# Interface edits in a minibinder against a phBC6A51-type homeodomain protein

The binder covers a mostly helical surface of its target, Homeodomain phBC6A51-type domain-containing protein. At one end of this surface, arginines flank a tyrosine. From there it runs past a short loop to a largely hydrophobic stretch edged with acidic side chains. The binder has 80 residues and lays two helices and their connecting loop across this site.

Target sequence: MGKEKTTKTTLKKEQFLEALEKSMGIVSQATKKVGIDRTTPYRWAREDKEFKQKVEEIQNVVLDFAETKLYNLVDSGNPSATIFLLKTKGKHRGYVERQEIVGADGKDIDINIEVIHTNKD

Starting binder sequence: SSEDEERRRAQREIREIARELLRIAPRIRRLQRELDEAFDDDGGVDEEEADRLIDELDYAQTRLVRLIIKLIEALEEMAQ

The predicted pose of the binder on its target:
């Protein structure tokens, strides 16, 4: 019973994490896509430290950008010199990505950002 | 010139968006901490408080994403 429930729960956790990435960290959109209650990921995060860490990694990309690098972008007056990319931590140089954000009403948030202002190369 | 005015307008818009992002991001982190603290050691939670915090988190997370989208649009406008 508990072992079978744990295996099913593990599959749902992975589906949720994938949906969370595509929703840019919006938990309610991810739970809706997976078909779980909106409180469930928060219960999982308390019980499962690995799951909590994965959620934090996804959400921290957006939060860290907002708290640190965007402020520097505003102060520099040259936003093209600072590149932000919510999905790619390893694509900091020579960014050329396509933007596919269509309708931010929760249908499909899949951000591919194309910023053609290479700096530091 | 007209191009200079458009570029300056985009820069002002980017600054406004960044200021909102700077306010919202700490609020999300604070709400996440408050929600985590609302659970006891056995995983029980005050359901009314959790629902309230989750509502606030959902709103703030959605606003954050919308601000990111507006920022991308403003950056594209400035790059032209």
């Amino acid at each position: 019973m508990g072992k079978e429930k744990t295996t099913k729960t593990t599959l749902k956790k992975e589906q949720f994490l994938e949906a969370l990435e595509k929703s840019m960290g919006i938990v309610s959109q991810a739970t809706k896509k997976v078909g779980i209650d909106r409180t469930t990921p928060y219960r999982w995060a308390r019980e499962d430290k690995e799951f909590k860490q994965k959620v934090e990694e996804i959400q921290n990309v957006v939060l860290d950008f907002a708290e640190t690098k965007l402020y520097n972008l505003v102060d520099s007056g040259n936003p093209s010199a600072t590149i932000f990319l919510l999905k790619t931590k390893g694509k900091h140089r020579g960014y050329v990505e396509r933007q596919e954000i269509v309708g931010a009403d929760g249908k499909d948030i899949d951000i591919n950002i194309e910023v053609i202002h290479t700096n530091k190369d | 010139s007209s191009e200079d005015e458009e570029r300056r307008r985009a820069q002002r818009e980017i600054r406004e968006i960044a200021r909102e992002l700077l306010r919202i991001a700490p609020r999300i982190r604070r709400l996440q901490r408050e929600l985590d603290e609302a659970f006891d050691d056995d995983g029980g939670v005050d359901e009314e408080e959790a629902d309230r915090l989750i509502d606030e988190l959902d709103y703030a997370q959605t606003r954050l994403v919308r601000l990111i989208i507006k920022l991308i649009e403003a950056l594209e406008e400035m790059a032209q």

All structures and outcomes here are computed predictions, with no binding measured.

Each trial edits the working design, the best design so far, which at first is the starting sequence. Target residues are always marked as such, and all other residues belong to the binder.

## Trial 1: L21->V/L64->Y/I72->Y/E76->S

These edits leave predicted binding about the same and are not kept. On helix 2, Y64 adds a hydrogen bond to the backbone of target V62 and reaches target L63 and A66, while Y72 rests more fully against target I113. V21 still meets target L70, and position 76 has no lasting contact either way. The pose shifts and D36 loses its bonds to target R46, which may offset the gains.

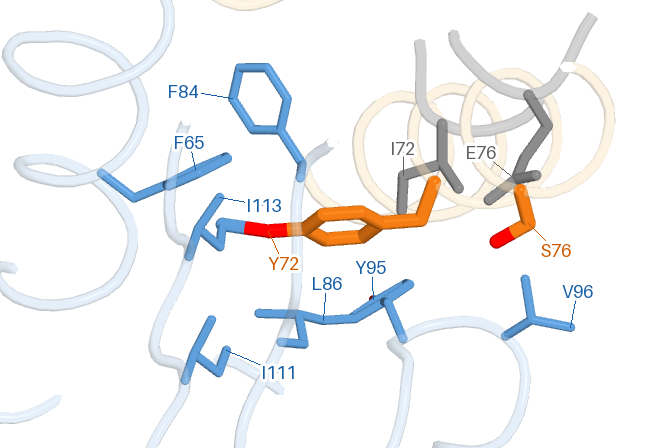
I72->Y/E76->S near target F84, L86 and I113, with old side chains in gray, new ones in orange and target residues in blue. Dashes in these pictures mark polar contacts in a single prediction; only those that persist from model to model count as bonds in the text.

## Trial 2: L57->H/L71->A

This pair is predicted to improve binding and enters the working design. On helix 2, H57 grazes target Y42, as leucine does, and also target Q59, while A71 retains the contact with target L70. The benefit may be indirect: D58 and Q61 gain hydrogen bonds to the backbone of target S28 and M24, respectively, although R29 and D36 lose polar contacts. Neither edit can be credited alone.

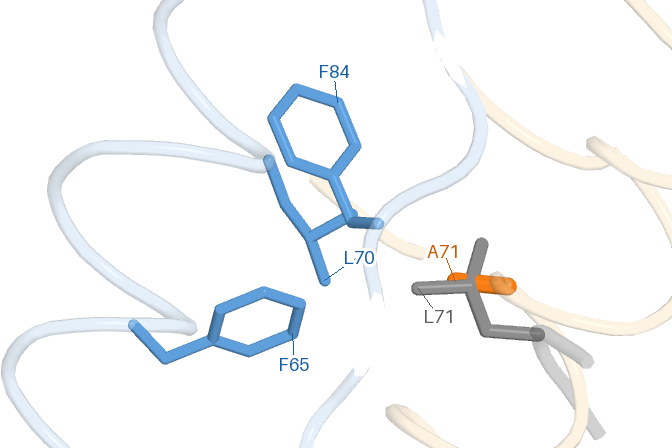
L71->A with target F65, L70 and F84.

## Trial 3: R29->V/Q32->M/D41->Y/D42->H

Predicted binding is impaired, so the edits are dropped. R29 on helix 1 lies against target L63 and forms salt bridges with target D64 and E67. The short, uncharged valine does neither, a likely source of the loss. M32 and the loop residues Y41 and H42 find no stable partner, and in the shifted pose A18, L22 and A25 also lose contacts.

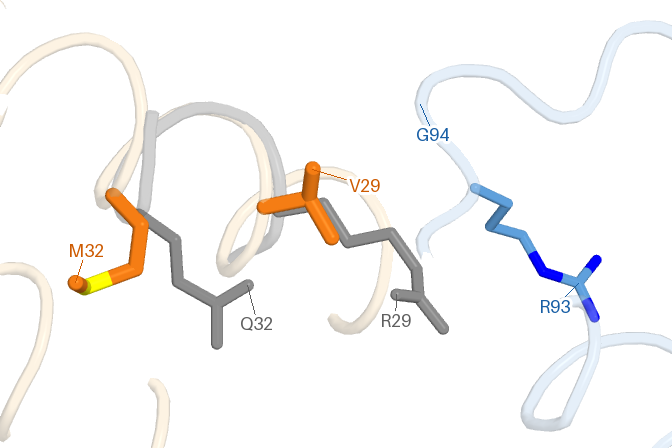
R29->V/Q32->M with target R93 and G94, the old binder overlaid on the new pose.

## Trial 4: A18->L/A25->W/H57->S/V65->M

Together these edits are predicted to impair binding greatly, and the working design stands. On helix 1, A18 and A25 sit against target V74 and E67, respectively, whereas L18 only brushes target I113 and W25 meets target L63. The larger side chains may force the helix out of place, since I28 and R29 both leave target L63. On helix 2, S57 remains peripheral, and M65 keeps target M24 but loses target I26.

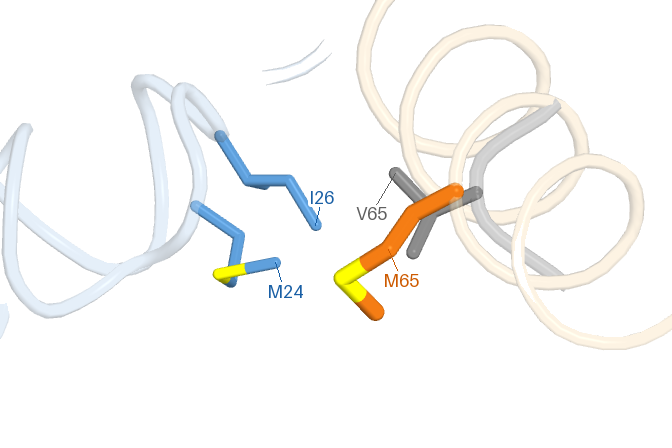
V65->M beside target M24 and I26.

## Trial 5: I14->V/D40->L/I68->F/A79->S

Modelled binding is essentially unchanged, and the set is not carried forward. Where I68 contacts target F65 and A66, the phenylalanine ring spreads across target M24, V62, F65 and L86. V14 settles against target V74 as A18 leaves it, S79 loosens the contact with target I83, and L40 stays marginal. Broader hydrophobic contact at position 68 brings no net gain in this combination.

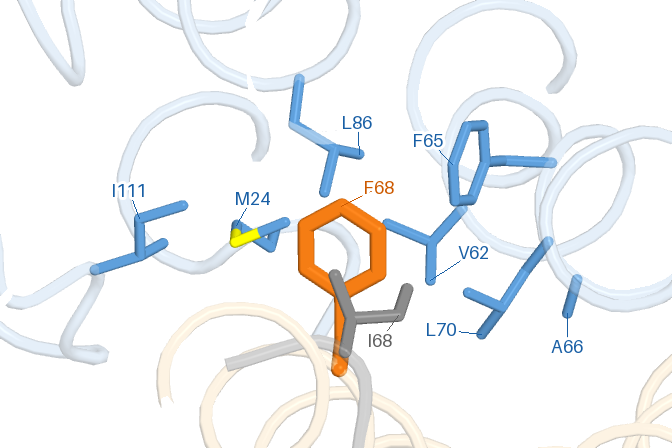
I68->F among target M24, V62, F65, A66 and L86.

## Trial 6: L22->Y/D40->E/D58->P/L75->A

The prediction is a large impairment of binding, and the edits are discarded. D58 hydrogen-bonds to both the side chain and the backbone of target S28. Proline stays in contact but loses these bonds, and it may also distort helix 2. As the pose shifts, Y22 loses the leucine's contact with target Y71, and position 75 moves from target L73 to target I83. E40 only skims target R46.

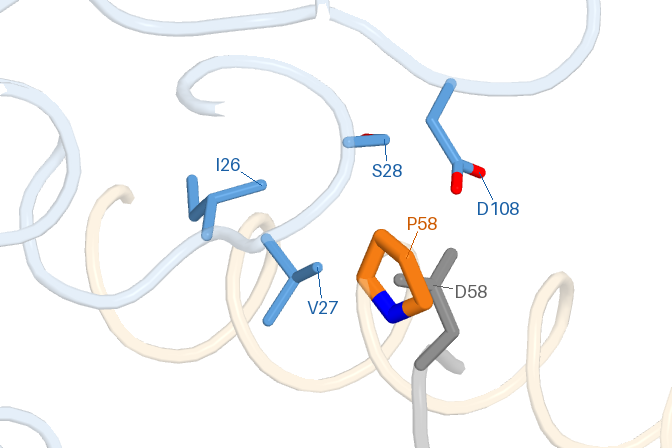
D58->P next to target I26, V27 and S28.

## Trial 7: A18->Q/L35->E/F39->M/D58->F

This set is predicted to impair binding severely and is not kept. L35 and F39, where helix 1 runs into the loop, both lie against target Y42, and F39 also covers target T39 and R43. Neither E35 nor M39 holds a contact. The binder adopts a different pose, with F58 leaving target S28 for target Y42, A45 and V55, and Q18 meeting target F84 and K87. Losing hydrophobic and polar anchors together probably undoes the original arrangement.

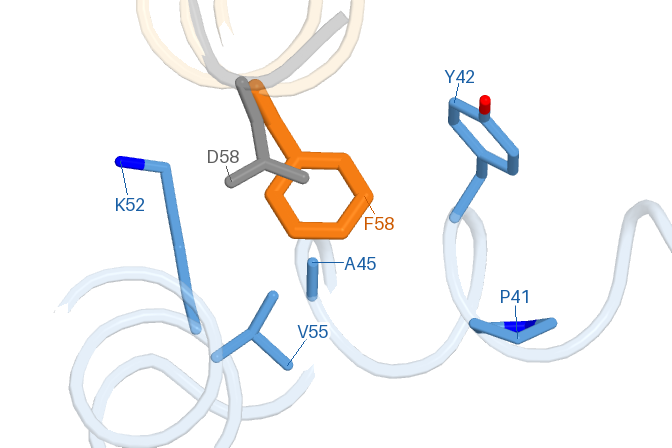
D58->F with target Y42, A45 and V55, the old binder overlaid on the new pose.

## Trial 8: A71->I/M78->Q

These edits have little effect on predicted binding, so the working design is retained. I71 keeps the contact with target L70 and extends to target V74, while Q78 loses most of methionine's contact with target P79, and the pose shifts. The two effects may cancel, or this end of helix 2 may simply be tolerant.

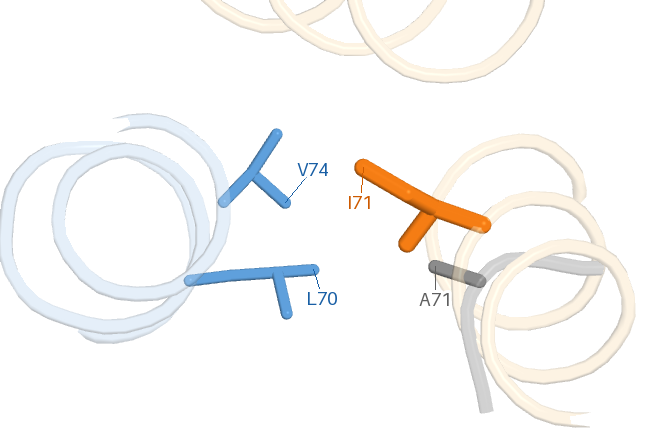
A71->I with target L70 and V74.

## Trial 9: L35->H/D36->L/I54->V/R66->I

A large loss of binding is predicted, and the edits are set aside. L36 replaces a salt bridge to target K52 with nonpolar contact against the charged target K52 and E56. V54 still reaches target Y42 but no longer target R38 or T39, and H35 offers that tyrosine a more polar partner than leucine. Poorer packing in this region may explain the result, which comes despite a new contact between I66 and target I113 in the shifted pose.

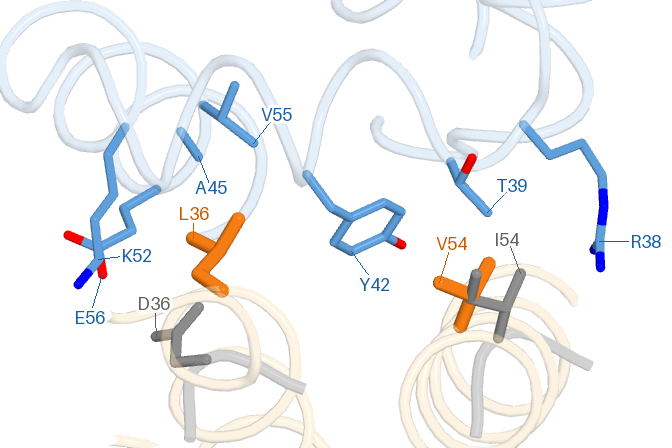
D36->L/I54->V near target R38, T39, Y42, K52 and E56.

## Trial 10: A50->F

A50->F is predicted to improve binding and joins the working design. Alanine, early in helix 2, makes no lasting contact, whereas phenylalanine reaches target T39 and Y42. In the adjoining loop, F39 gains contact with target R46, and D41 gains a backbone hydrogen bond to it. The gain belongs to this single edit, probably because the ring fills unused space beside the target tyrosine.

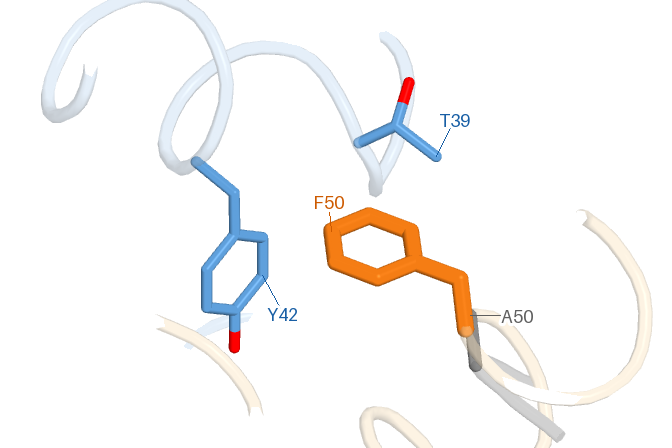
A50->F beside target T39 and Y42.

## Trial 11: D36->E/D55->E/H57->Q/Q61->Y

This combination is predicted to impair binding sharply and is dropped. E36 and E55 keep their negative charge yet lose the salt bridges to target K52 and R38, respectively, suggesting that side-chain length matters. Y61 still lies against target G25 and I26 but lacks glutamine's hydrogen bond to the backbone of target M24. D58 also loses its bond to the backbone of target S28. A new hydrogen bond from Q57 to target Y42 does not compensate.

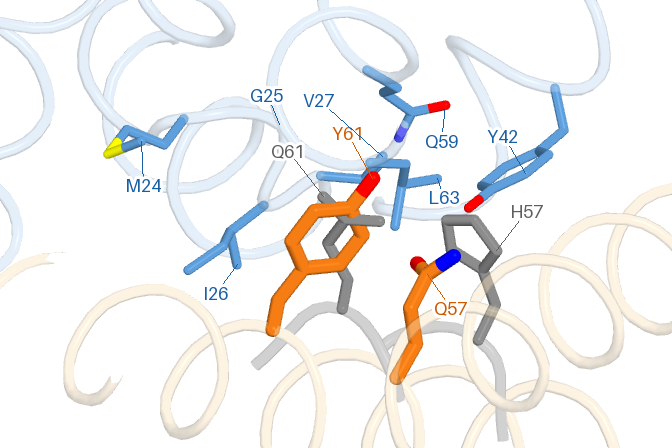
H57->Q/Q61->Y with target M24, G25, I26 and Y42.

## Trial 12: R29->N/D58->S

The pair impairs predicted binding and is not adopted. N29 loses the arginine's contact with target L63 and its salt bridges to target D64 and E67. S58 retains a hydrogen bond to the side chain of target S28, but not to its backbone. The pose shifts and L21, L22 and A25 lose contacts, which fits a role for R29 in holding helix 1 in place.

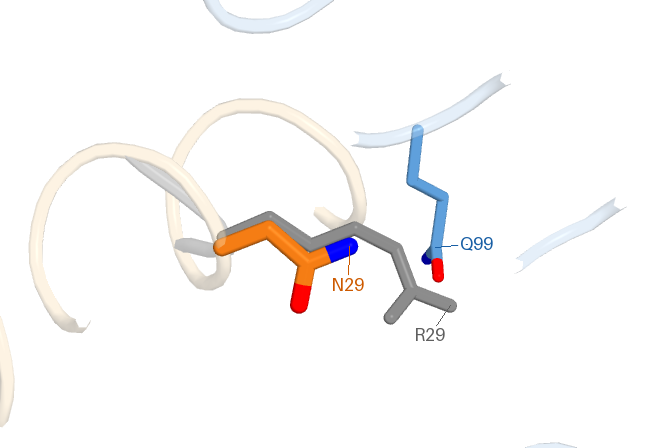
R29->N with target Q99, the old binder overlaid on the new pose.

## Trial 13: R29->Y/E47->V/D58->N/E76->Q

Binding is predicted to be much weaker, and the working design stays. Every edit removes a charge. Y29 still touches target L63 but cannot form salt bridges with target D64 and E67, while V47 and Q76 give up those to target R43 and K87, respectively. N58 hydrogen-bonds to the backbone of target V27 and S28, but no longer to the serine side chain. The combined loss of charge pairing is a plausible cause.

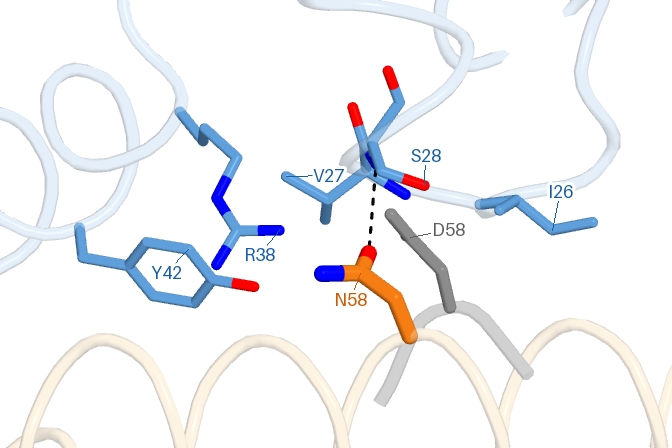
D58->N near target V27, S28 and R38.

## Trial 14: L75->E

L75->E makes no appreciable difference to predicted binding and is not kept. Leucine, late in helix 2, contacts target P79, T82 and I83. In a shifted pose, glutamate instead lies along target L73 and forms a salt bridge with target K69. The position seems to accept either chemistry because different partners are within reach.

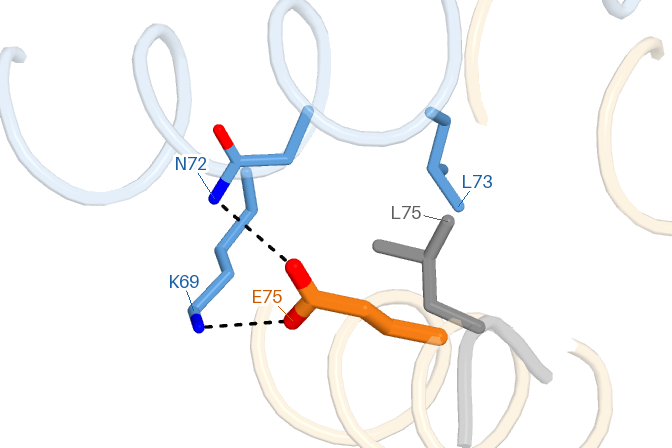
L75->E with target K69, N72 and L73, the old binder overlaid on the new pose.

## Trial 15: I14->S/I69->V

Predicted binding holds about level, leaving the working design as it is. S14 keeps only a trace of isoleucine's contact with target V74, and position 69 exchanges target I113 for target I111. Both side chains shrink at little apparent cost, which suggests that these contacts are secondary.

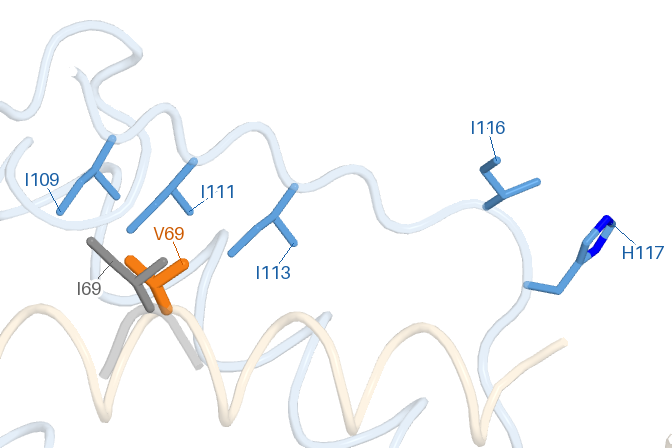
I69->V near target I109, I111 and I113.

## Trial 16: R29->Y/Q32->T/D58->S/I68->V

These edits are predicted to impair binding heavily and are discarded. The binder takes a different pose, in which neither Y29 nor T32 has a stable partner and the salt bridges to target D64 and E67 are gone. S58 bonds to the side chain of target S28 but loses its backbone, and position 68 moves from target V62 to target F65 and A66. Replacing both R29 and D58 probably contributes, as in trials 12 and 13.

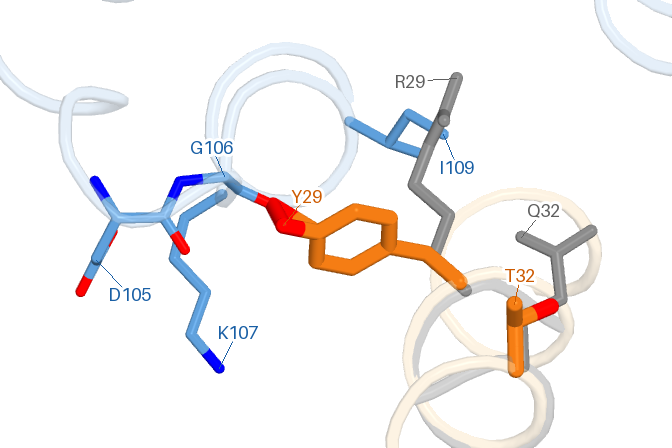
R29->Y/Q32->T with target D105, K107 and I109, the old binder overlaid on the new pose.

## Trial 17: R8->E/L21->M/I54->L/I68->M

The set is predicted to improve binding and is carried forward. M21 contacts target F65 and A66 in place of target A66 and L70, and M68 adds target M24 and F65 to its contact with target V62. Flexible methionines may let both helices close around target F65 as the pose shifts. L54 trades target T39 for target V27 while keeping target R38 and Y42, and position 8 stays off the interface. The share of each edit is unresolved.

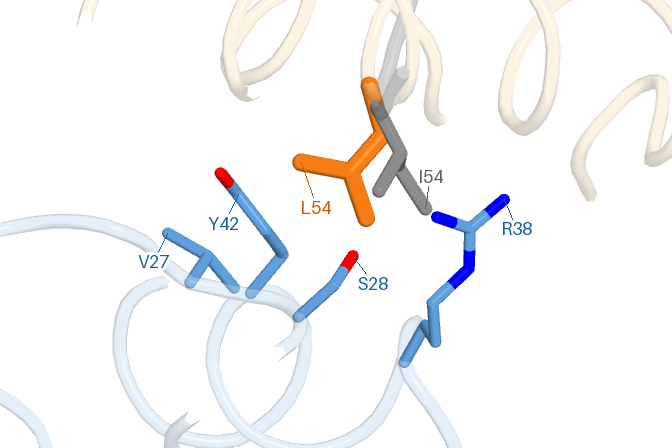
I54->L with target V27, S28, R38 and Y42, the old binder overlaid on the new pose.

## The final design: R8->E/L21->M/A50->F/I54->L/L57->H/I68->M/L71->A

The best design overall comes from trial 17 and includes the edits of trials 2 and 10. It is predicted to bind far better than the starting design, and its interface is modelled with confidence.

Final binder sequence: SSEDEERERAQREIREIAREMLRIAPRIRRLQRELDEAFDDDGGVDEEEFDRLLDEHDYAQTRLVRLMIKAIEALEEMAQ

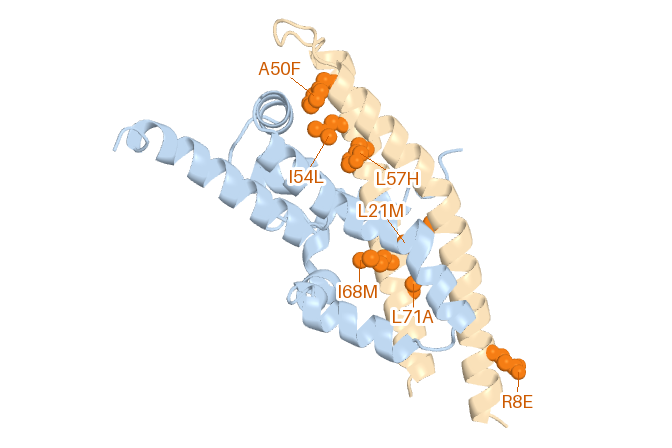
The whole final complex, with the target in pale blue, the binder in pale orange and side chains that differ from the start as orange spheres.

## What the target wants from a binder

Around target T39 and Y42, the predictions favor a hydrophobic cluster of L35, F39, F50 and leucine or isoleucine at position 54. F50 has the most direct support, as the only improvement made by a single edit. Along target V62 to V74, they favor nonpolar side chains, with flexible methionines at positions 21 and 68 and small alanines at 18 and 25.

The favored polar contacts are specific. Position 29 appears to need a long, positive side chain for target E67, and position 58 an aspartate for the side chain and backbone of target S28. Every set that replaces either residue impairs predicted binding, although neither is edited alone. The predictions also favor Q61 at the backbone of target M24, D36 opposite target K52 and D55 opposite target R38.

On the evidence of combined edits, the changes to avoid are removing or lengthening these polar anchors, adding bulk at positions 18 and 25, placing a polar residue at 35 and putting proline at 58. Positions 14, 69 and 75 appear more forgiving. Added contacts alone do not ensure a gain, and the predictions favor extra hydrophobic packing that leaves R29, D58 and Q61 engaged.